# Designing a minibinder against a PD(D/E)XK endonuclease domain

The target is a PD(D/E)XK endonuclease domain-containing protein from Alphaproteobacteria.

Target sequence: MTEERREVSAARSNAGNTHIAGEMFVAAELAKRGYSVSLTMGNAKAVDLFAERNGNAICIQVKAIAHKRNVGWPLPFNKAKIIDKVLYVCVILNEVGEAPTYYVLPPHEVRERGRWYTNRAILDIGRLRGSGFEGAWHLIDAALRQAD

Starting binder: QAEFSETTFDFIMEHMPDVDEDDEDEFNAQLEQLAHLGEKDDSPRFKRMQALLDSGDPAKQQEGLDIFDELIEELQ

Backbone model:
């Protein structure tokens, strides 16, 4: 394996661990906040978690990056693939021993704040700082009220 | 806290090799490379790259992309 191939392989392995860690942190936060939480374990491409309270449920997609220095979270290249009935939780894991940073966004905010290019799309961290979406867990309840 | 200008970021996103939309791991690897490059935003070569990309001159912008490619290759 060349040095270039080893570096690409290691980066892909780290990305898989980053996604799993992000899902587990979000699930734990929701459980602590009193939601019933179900994990899809990768069996549903567009939905990582279900959060339920009082007989209503919302689908959640988790996006995770390892460090604040990363530029942002990958998005589907086409805005139409952002799902209207899914809430997005974007996670920065941060350093070991440091609490993650969470951004909770409705789908229309993901479309609005995303940077959309010819063959890639990204949700830029810089467009979320000071936005009011950091730690915005109240949006889960708002989405549950509208899930009917 | 290294940050690309908006114009430089736009050029880089359109310039970097395409990835399969379904290969999120490869796109994340590209973004990690960008993060490492941004850690060196105080270097003379990084500053020159950004100035060329922000210049509005297509010939200078191509030179800026060539410097970007060199910087990325050196991180490997």
């Amino acid at each position: 394996m060349t040095e270039e191939r080893r570096e690409v392989s290691a980066a892909r392995s780290n990305a898989g661990n980053t996604h799993i860690a992000g899902e587990m942190f979000v699930a734990a936060e929701l459980a602590k906040r009193g939601y019933s939480v179900s994990l899809t374990m990768g069996n549903a491409k567009a939905v990582d978690l279900f959060a339920e309270r009082n007989g209503n449920a919302i689908c959640i997609q988790v996006k995770a990056i390892a460090h604040k220095r990363n530029v942002g979270w990958p998005l589907p290249f086409n805005k139409a693939k952002i799902i209207d009935k899914v809430l997005y939780v974007c996670v920065i894991l941060n350093e070991v021993g440091e609490a993650p940073t969470y951004y909770v966004l409705p789908p229309h905010e993901v479309r609005e704040r995303g940077r959309w290019y010819t063959n890639r799309a990204i949700l830029d961290i810089g467009r979320l700082r000071g936005s009011g979406f950091e730690g915005a867990w109240h949006l889960i309840d708002a989405a549950l009220r509208q899930a009917d | 806290q290294a940050e690309f200008s908006e114009t430089t970021f736009d050029f880089i996103m359109e310039h970097m090799p395409d990835v399969d939309e379904d290969d999120e791991d490869e796109f994340n690897a590209q973004l990690e490379q960008l993060a490492h490059l941004g850690e060196k935003d105080d270097s003379p070569r990084f500053k020159r790259m950004q100035a060329l990309l922000d210049s509005g001159d297509p010939a200078k912008q191509q030179e800026g992309l060539d410097i970007f490619d060199e910087l990325i290759e050196e991180l490997q």

Every structure and binding outcome described here is a computational prediction, not a measurement.

## 1. M16Q, D18Q and V19G

How would M16Q, D18Q and V19G change the interaction with the target? They are predicted to weaken it, so the starting binder remains the incumbent, the best design so far.

All three sit in the loop between the binder's first two helices. Position 16 loses its backbone hydrogen bond to target R120. Neutral Q18 still rests against target N119, but gives up the aspartate's hydrogen bond there and its salt bridge to R120. G19 loses valine's light contact with target F77 and R120. A loosened loop may explain the decline, though no single edit can be blamed.

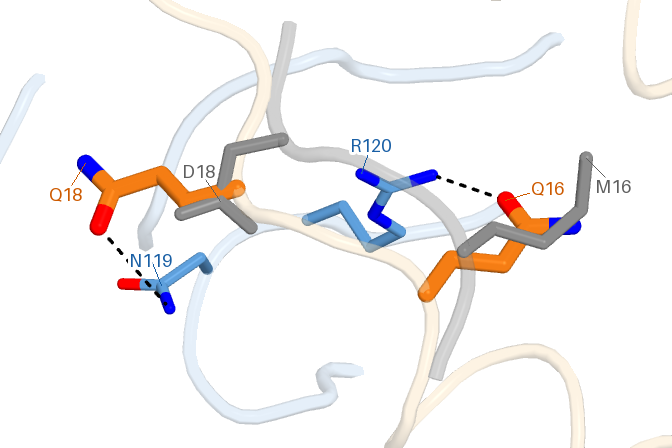
D18Q and M16Q near target N119 and R120, with the old binder laid onto the new pose; old side chains are gray, new ones orange and target residues blue. Each close-up shows one of several predicted models, with close polar atoms joined by dashes; a bond that most other predictions lack is treated as absent in the text.

## 2. E6Y, E14D and A29E

Do E6Y, E14D and A29E reduce how well the binder holds the target? Yes, the predicted hold drops sharply, and no reliable binding arrangement emerges.

In the incumbent's first helix, E6 forms salt bridges with target R115 and R127, while E14 lies against target Y117 and hydrogen-bonds to T118. Tyrosine lacks the charge for the first job, and aspartate may be too short for the second. A29, in helix 2, has no lasting target contact. The edits' separate effects are unknown.

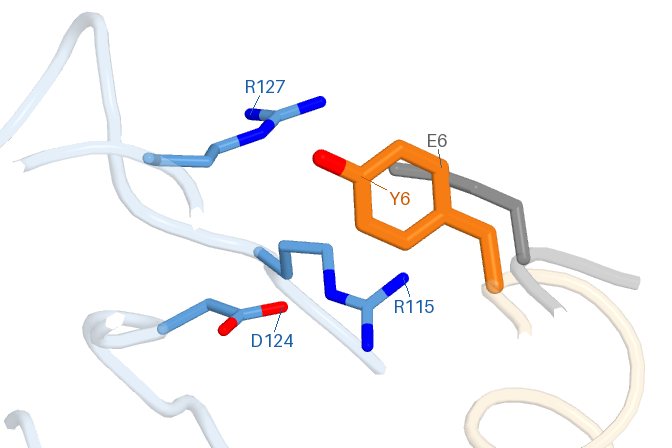
E6Y with target R115, D124 and R127.

## 3. E26I and E32V

Which binds more strongly, the variant with E26I and E32V or the incumbent? Neither; they look equivalent in the prediction, and the incumbent stays.

Both edits replace helix 2 acids with hydrophobic residues. E26 has no regular partner, and I26 only grazes target R12. E32 brushes target A11 and N70, and V32 just N70. These positions seem too peripheral for the added hydrophobic surface to be buried usefully.

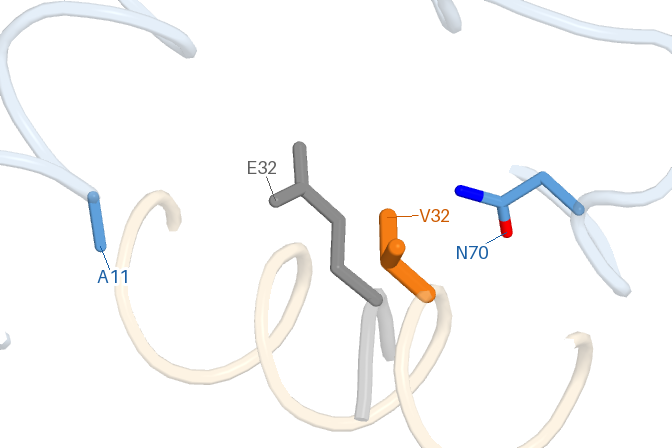
E32V with target A11 and N70.

## 4. M13P and D22N

Are M13P and D22N deleterious to binding? Yes, severely so in the prediction, which finds no trustworthy placement for this variant.

Binder M13 nestles against target Y117 and R120 and makes a backbone hydrogen bond to R120. Proline removes that long side chain and may distort helix 1. In the loop, D22N removes the charge behind a salt bridge to target K45. Either edit could contribute.

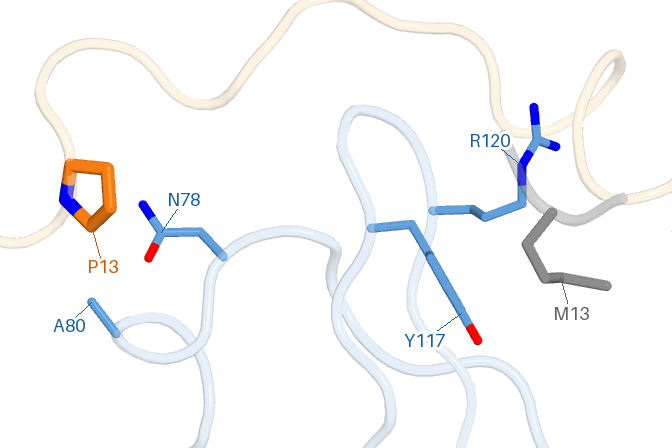
M13P with target N78, A80, Y117 and R120, the variant laid onto the earlier design's pose.

## 5. F27Q

Is F27Q an upgrade or a downgrade for binding? A predicted upgrade, and it becomes the incumbent.

In helix 2, F27 sits against target P74, R120 and A121. Q27 keeps P74 and meets target F77 instead of the other two, while binder F9 loses contact with target Y117. A slimmer, flexible, polar side chain may fit better than a rigid ring here, although the contacts do not clearly explain the gain.

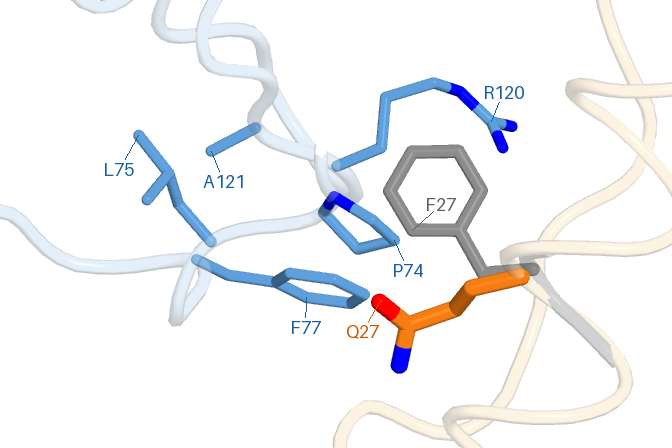
F27Q with target P74, L75, F77, R120 and A121.

## 6. M13F and E14A

How would M13F and E14A change the interaction? They are expected to weaken it greatly, and both are dropped.

F13 keeps methionine's contacts with target Y117 and R120 and adds I122, while its backbone hydrogen bond moves from R120 to N119. A14 cannot reproduce glutamate's contact with Y117 or its hydrogen bonds to target T118. Nearby, binder D10 loses its polar bonds to target R115 and Y117, and binder M16 its backbone bond to R120. The extra packing apparently cannot compensate for this disrupted network along helix 1.

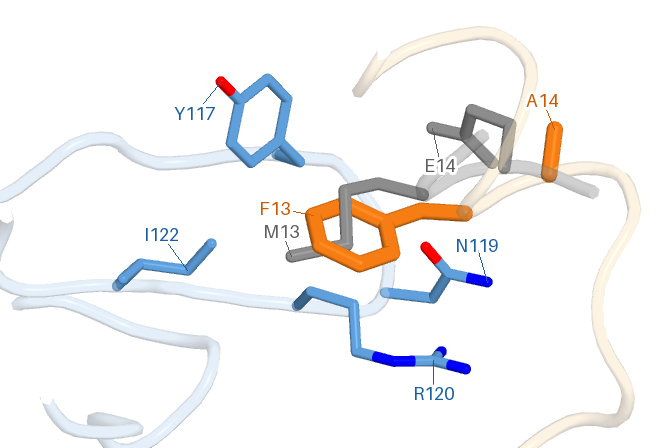
M13F and E14A with target Y117, N119, R120 and I122, the old binder laid onto the new pose.

## 7. A29E and L31Y

Do A29E and L31Y loosen the binder's hold? No, the modelled hold becomes firmer, and both helix 2 edits carry forward.

Y31 preserves leucine's packing against target V71, P74 and I122 and adds a hydrogen bond to the backbone of target A121. Tyrosine suits such a site, offering a ring for the hydrophobic patch and a hydroxyl for its polar edge. E29 merely skims target R12. The contacts point toward L31Y, but it is not tested alone.

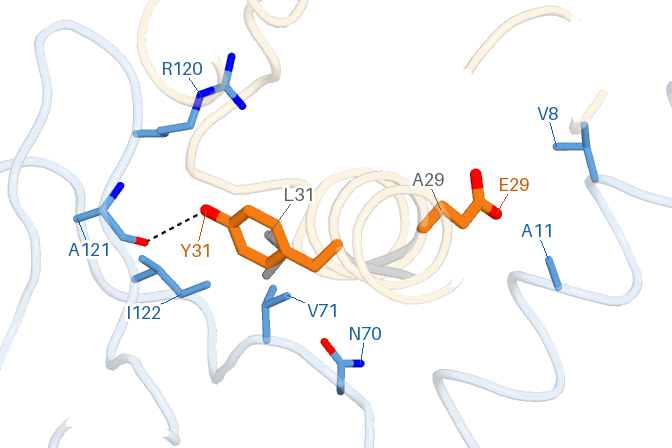
L31Y and A29E with target V8, A11, N70, V71, R120, A121 and I122.

## 8. D10Y

Which binds more strongly, D10Y or the incumbent? The incumbent does, according to the prediction.

On helix 1, D10 forms a salt bridge with target R115 and both touches and hydrogen-bonds to target Y117. Y10 retains only the packing against Y117. Binder M13 gains contact with target I122, yet the result suggests that position 10 is better served by a small acid than by an aromatic ring.

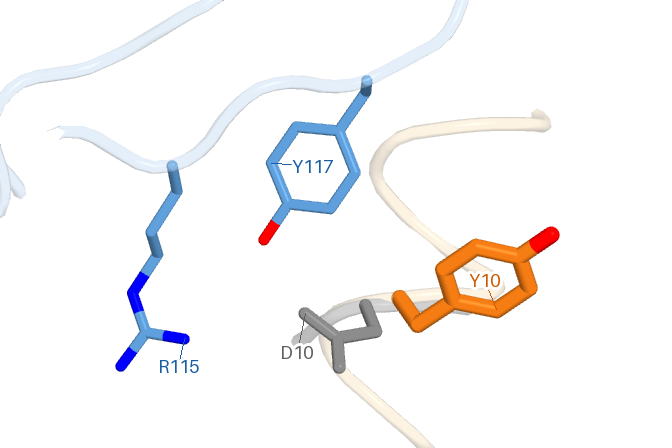
D10Y with target R115 and Y117.

## 9. M16L and H36E

Are M16L and H36E deleterious to binding? No, they are predicted to be neutral, and the incumbent stands.

In the binder's loop, M16 now both packs against target R120 and bonds to it through the backbone. Leucine, similarly hydrophobic, does the same. Position 36 in helix 2 stays clear of the target with either residue. Hydrogen bonds from binder D18 to target N119 and binder Y31 to target A121 disappear without an evident net cost.

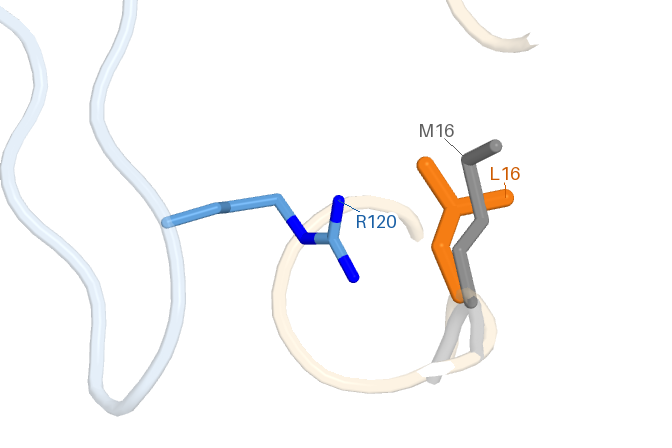
M16L with target R120.

## 10. E32R

Is E32R an upgrade or a downgrade? Neither; it is a sideways move in predicted binding and is not adopted here.

This helix 2 edit reverses a charge, but E32 only brushes target N70, and R32 only brushes R69 and N70. Binder E21 also stops packing against target K81. With so little engagement at position 32, its charge seems to matter little.

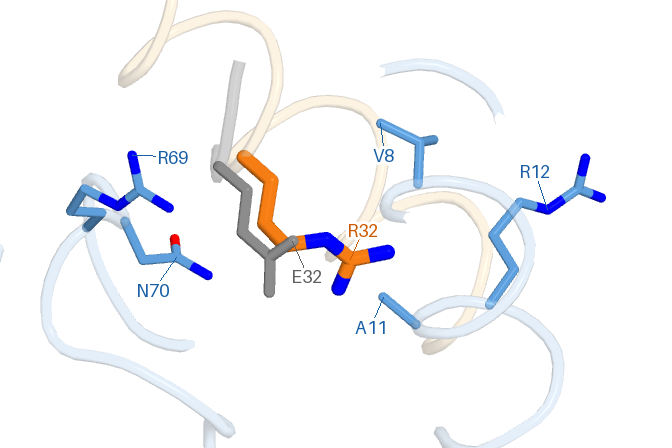
E32R with target V8, A11, R12, R69 and N70.

## 11. M16Q

How would M16Q alone change the interaction? It is predicted to weaken it, so methionine stays.

Q16 keeps both the backbone hydrogen bond and the packing with target R120, and binder M13 gains contact with target I122. The contacts therefore do not explain the loss. Since leucine is tolerated in variant 9, this loop position may prefer a hydrophobic side chain, perhaps to support the binder's own shape.

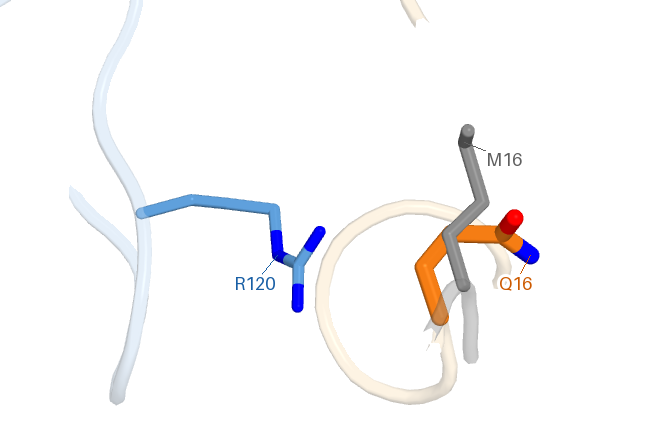
M16Q with target R120.

## 12. M16L, D18P and E32R

Do M16L, D18P and E32R reduce the binder's hold? No, the computed hold is essentially unaffected, and the incumbent remains.

L16 lies against target R120 but loses the backbone bond. P18 gives up aspartate's contacts with target N119 and only grazes R120, while R32 remains peripheral. Elsewhere, binder E3 gains a salt bridge to target R129 as binder E24 loses one to target K63, and several packing contacts shift. Gains and losses may roughly cancel.

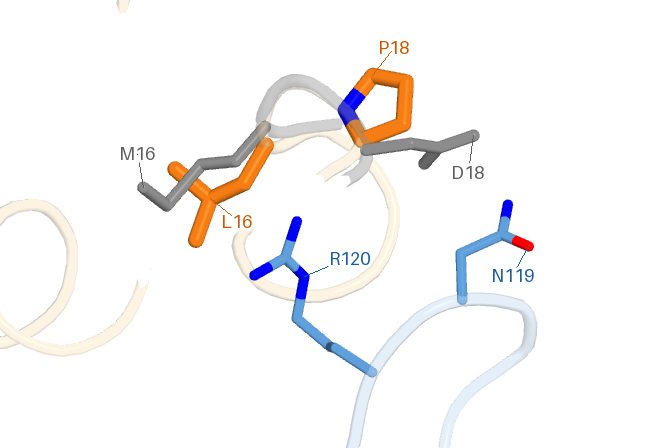
M16L and D18P with target N119 and R120.

## 13. D18P and E26A

Which binds more strongly, the variant with D18P and E26A or the incumbent? The prediction puts them level, so neither edit is kept.

P18 still rests on target N119, without aspartate's hydrogen bond. That bond may be dispensable, or proline may compensate by stiffening the loop. In helix 2, neither E26 nor A26 engages the target consistently.

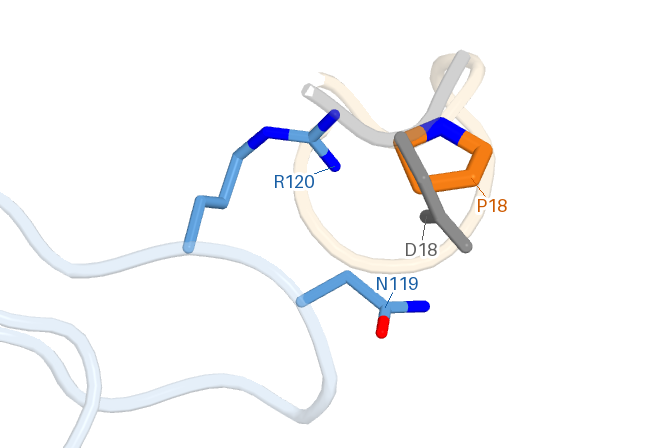
D18P with target N119 and R120.

## 14. D20P, N28Q and E32R

Are D20P, N28Q and E32R deleterious to binding? No, together they are predicted to be advantageous, and this variant becomes the incumbent.

In helix 2, Q28 keeps asparagine's contact with target P74 and, being longer, reaches a hydrogen bond to the backbone of target A64. P20, like D20, barely meets target F77, but could steady the loop. R32 again skims target R69 and N70. Binder Y31 gains packing with target W73, and binder A35 with R69. E32R alone is neutral in variant 10, so the benefit probably involves N28Q, D20P or the combination.

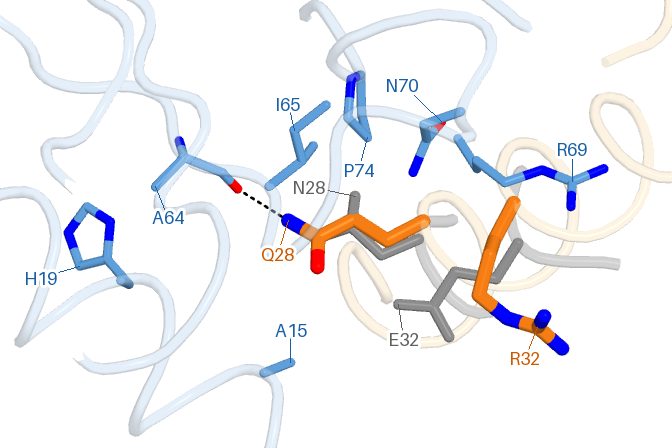
N28Q and E32R with target A15, H19, A64, I65, R69, N70 and P74.

## 15. E21D and Y31R

Is the variant with E21D and Y31R an upgrade or a downgrade? A large predicted downgrade, with no dependable model of the complex.

In the incumbent's loop, E21 lies against target F77, hydrogen-bonds to its backbone and forms a salt bridge with target K81. The shorter aspartate may not span these partners. Y31R replaces the ring covering target V71, W73, P74 and I122 with a positive charge, probably a poor match for that hydrophobic patch. The two effects cannot be separated.

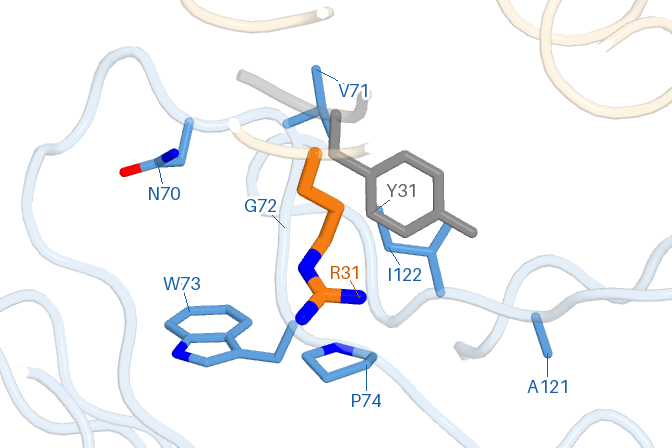
Y31R with target N70, V71, G72, W73, P74, A121 and I122.

## 16. D18P and A35G

How would D18P and A35G change the interaction? They likely would not change predicted binding, and the incumbent stays.

P18 again touches target N119, forfeiting D18's hydrogen bond there and its salt bridge to target R120. Late in helix 2, removing A35's methyl group turns packing against target R69 and N70 into glancing contact with R69 and V71. Binder F9 also loses contact with V71. These interactions appear dispensable in this variant.

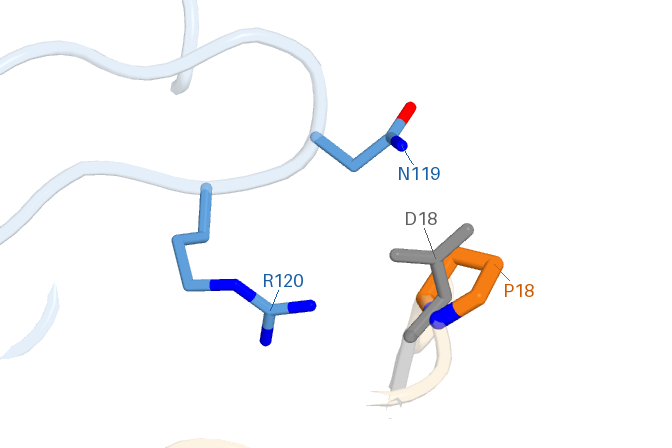
D18P with target N119 and R120.

## 17. M16L and A35G

Do M16L and A35G weaken the binder's hold? No, the expected hold is about the same, and neither edit is retained.

L16 reproduces methionine's packing and backbone bond with target R120, again consistent with a hydrophobic preference. G35 only brushes target R69, N70 and V71, while binder F9 trades contact with V71 for target D124. Alanine's methyl group once more seems to contribute little.

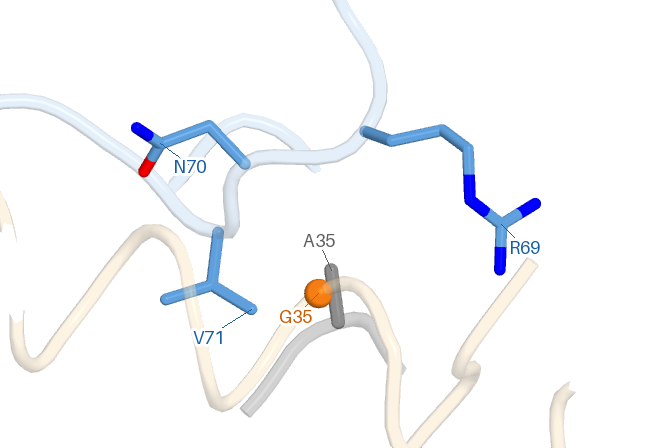
A35G with target R69, N70 and V71.

## The resulting design

The best design is variant 14, which carries D20P, F27Q, N28Q, A29E, L31Y and E32R. It is predicted to bind far better than the starting binder, with a confidently modelled interface.

Final binder: QAEFSETTFDFIMEHMPDVPEDDEDEQQEQYRQLAHLGEKDDSPRFKRMQALLDSGDPAKQQEGLDIFDELIEELQ

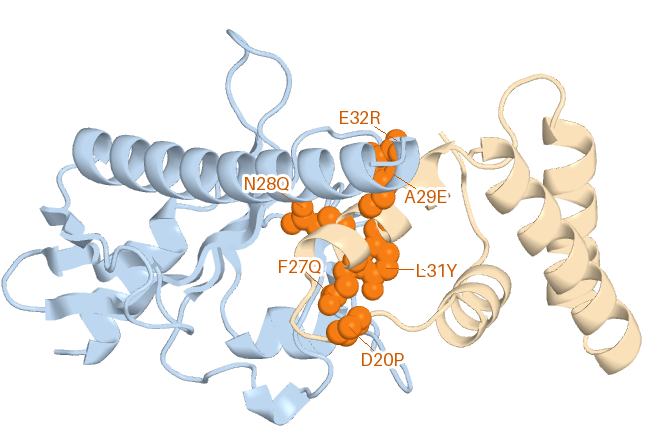
The whole final complex, with the target pale blue, the binder pale orange and side chains that differ from the start as orange spheres.

## What this target wants from a binder

Along helix 1, the predictions favor acids: E6 facing target R115 and R127, D10 facing R115 and Y117, and E14 reaching T118. Between them, binder F9 packs against target V71, R115 and I122, and binder M13 against Y117 and R120. Avoid tyrosine at 10. Variants altering 6, 13 or 14 fare very poorly, though always with accompanying edits.

In the loop, the predictions favor methionine or leucine at 16 over glutamine, and support keeping E21 beside target F77 and K81. Proline is tolerated at 18 and belongs to an improved combination at 20.

In helix 2, they favor side chains that combine packing with polarity around target P74: glutamine rather than phenylalanine at 27 and, with less direct evidence, glutamine at 28 and tyrosine at 31, both reaching the target's backbone. Arginine at 31 and aspartate at 21 are best avoided together. Binder positions 26, 32, 35 and 36 tolerate the substitutions tried and appear to matter little for predicted binding.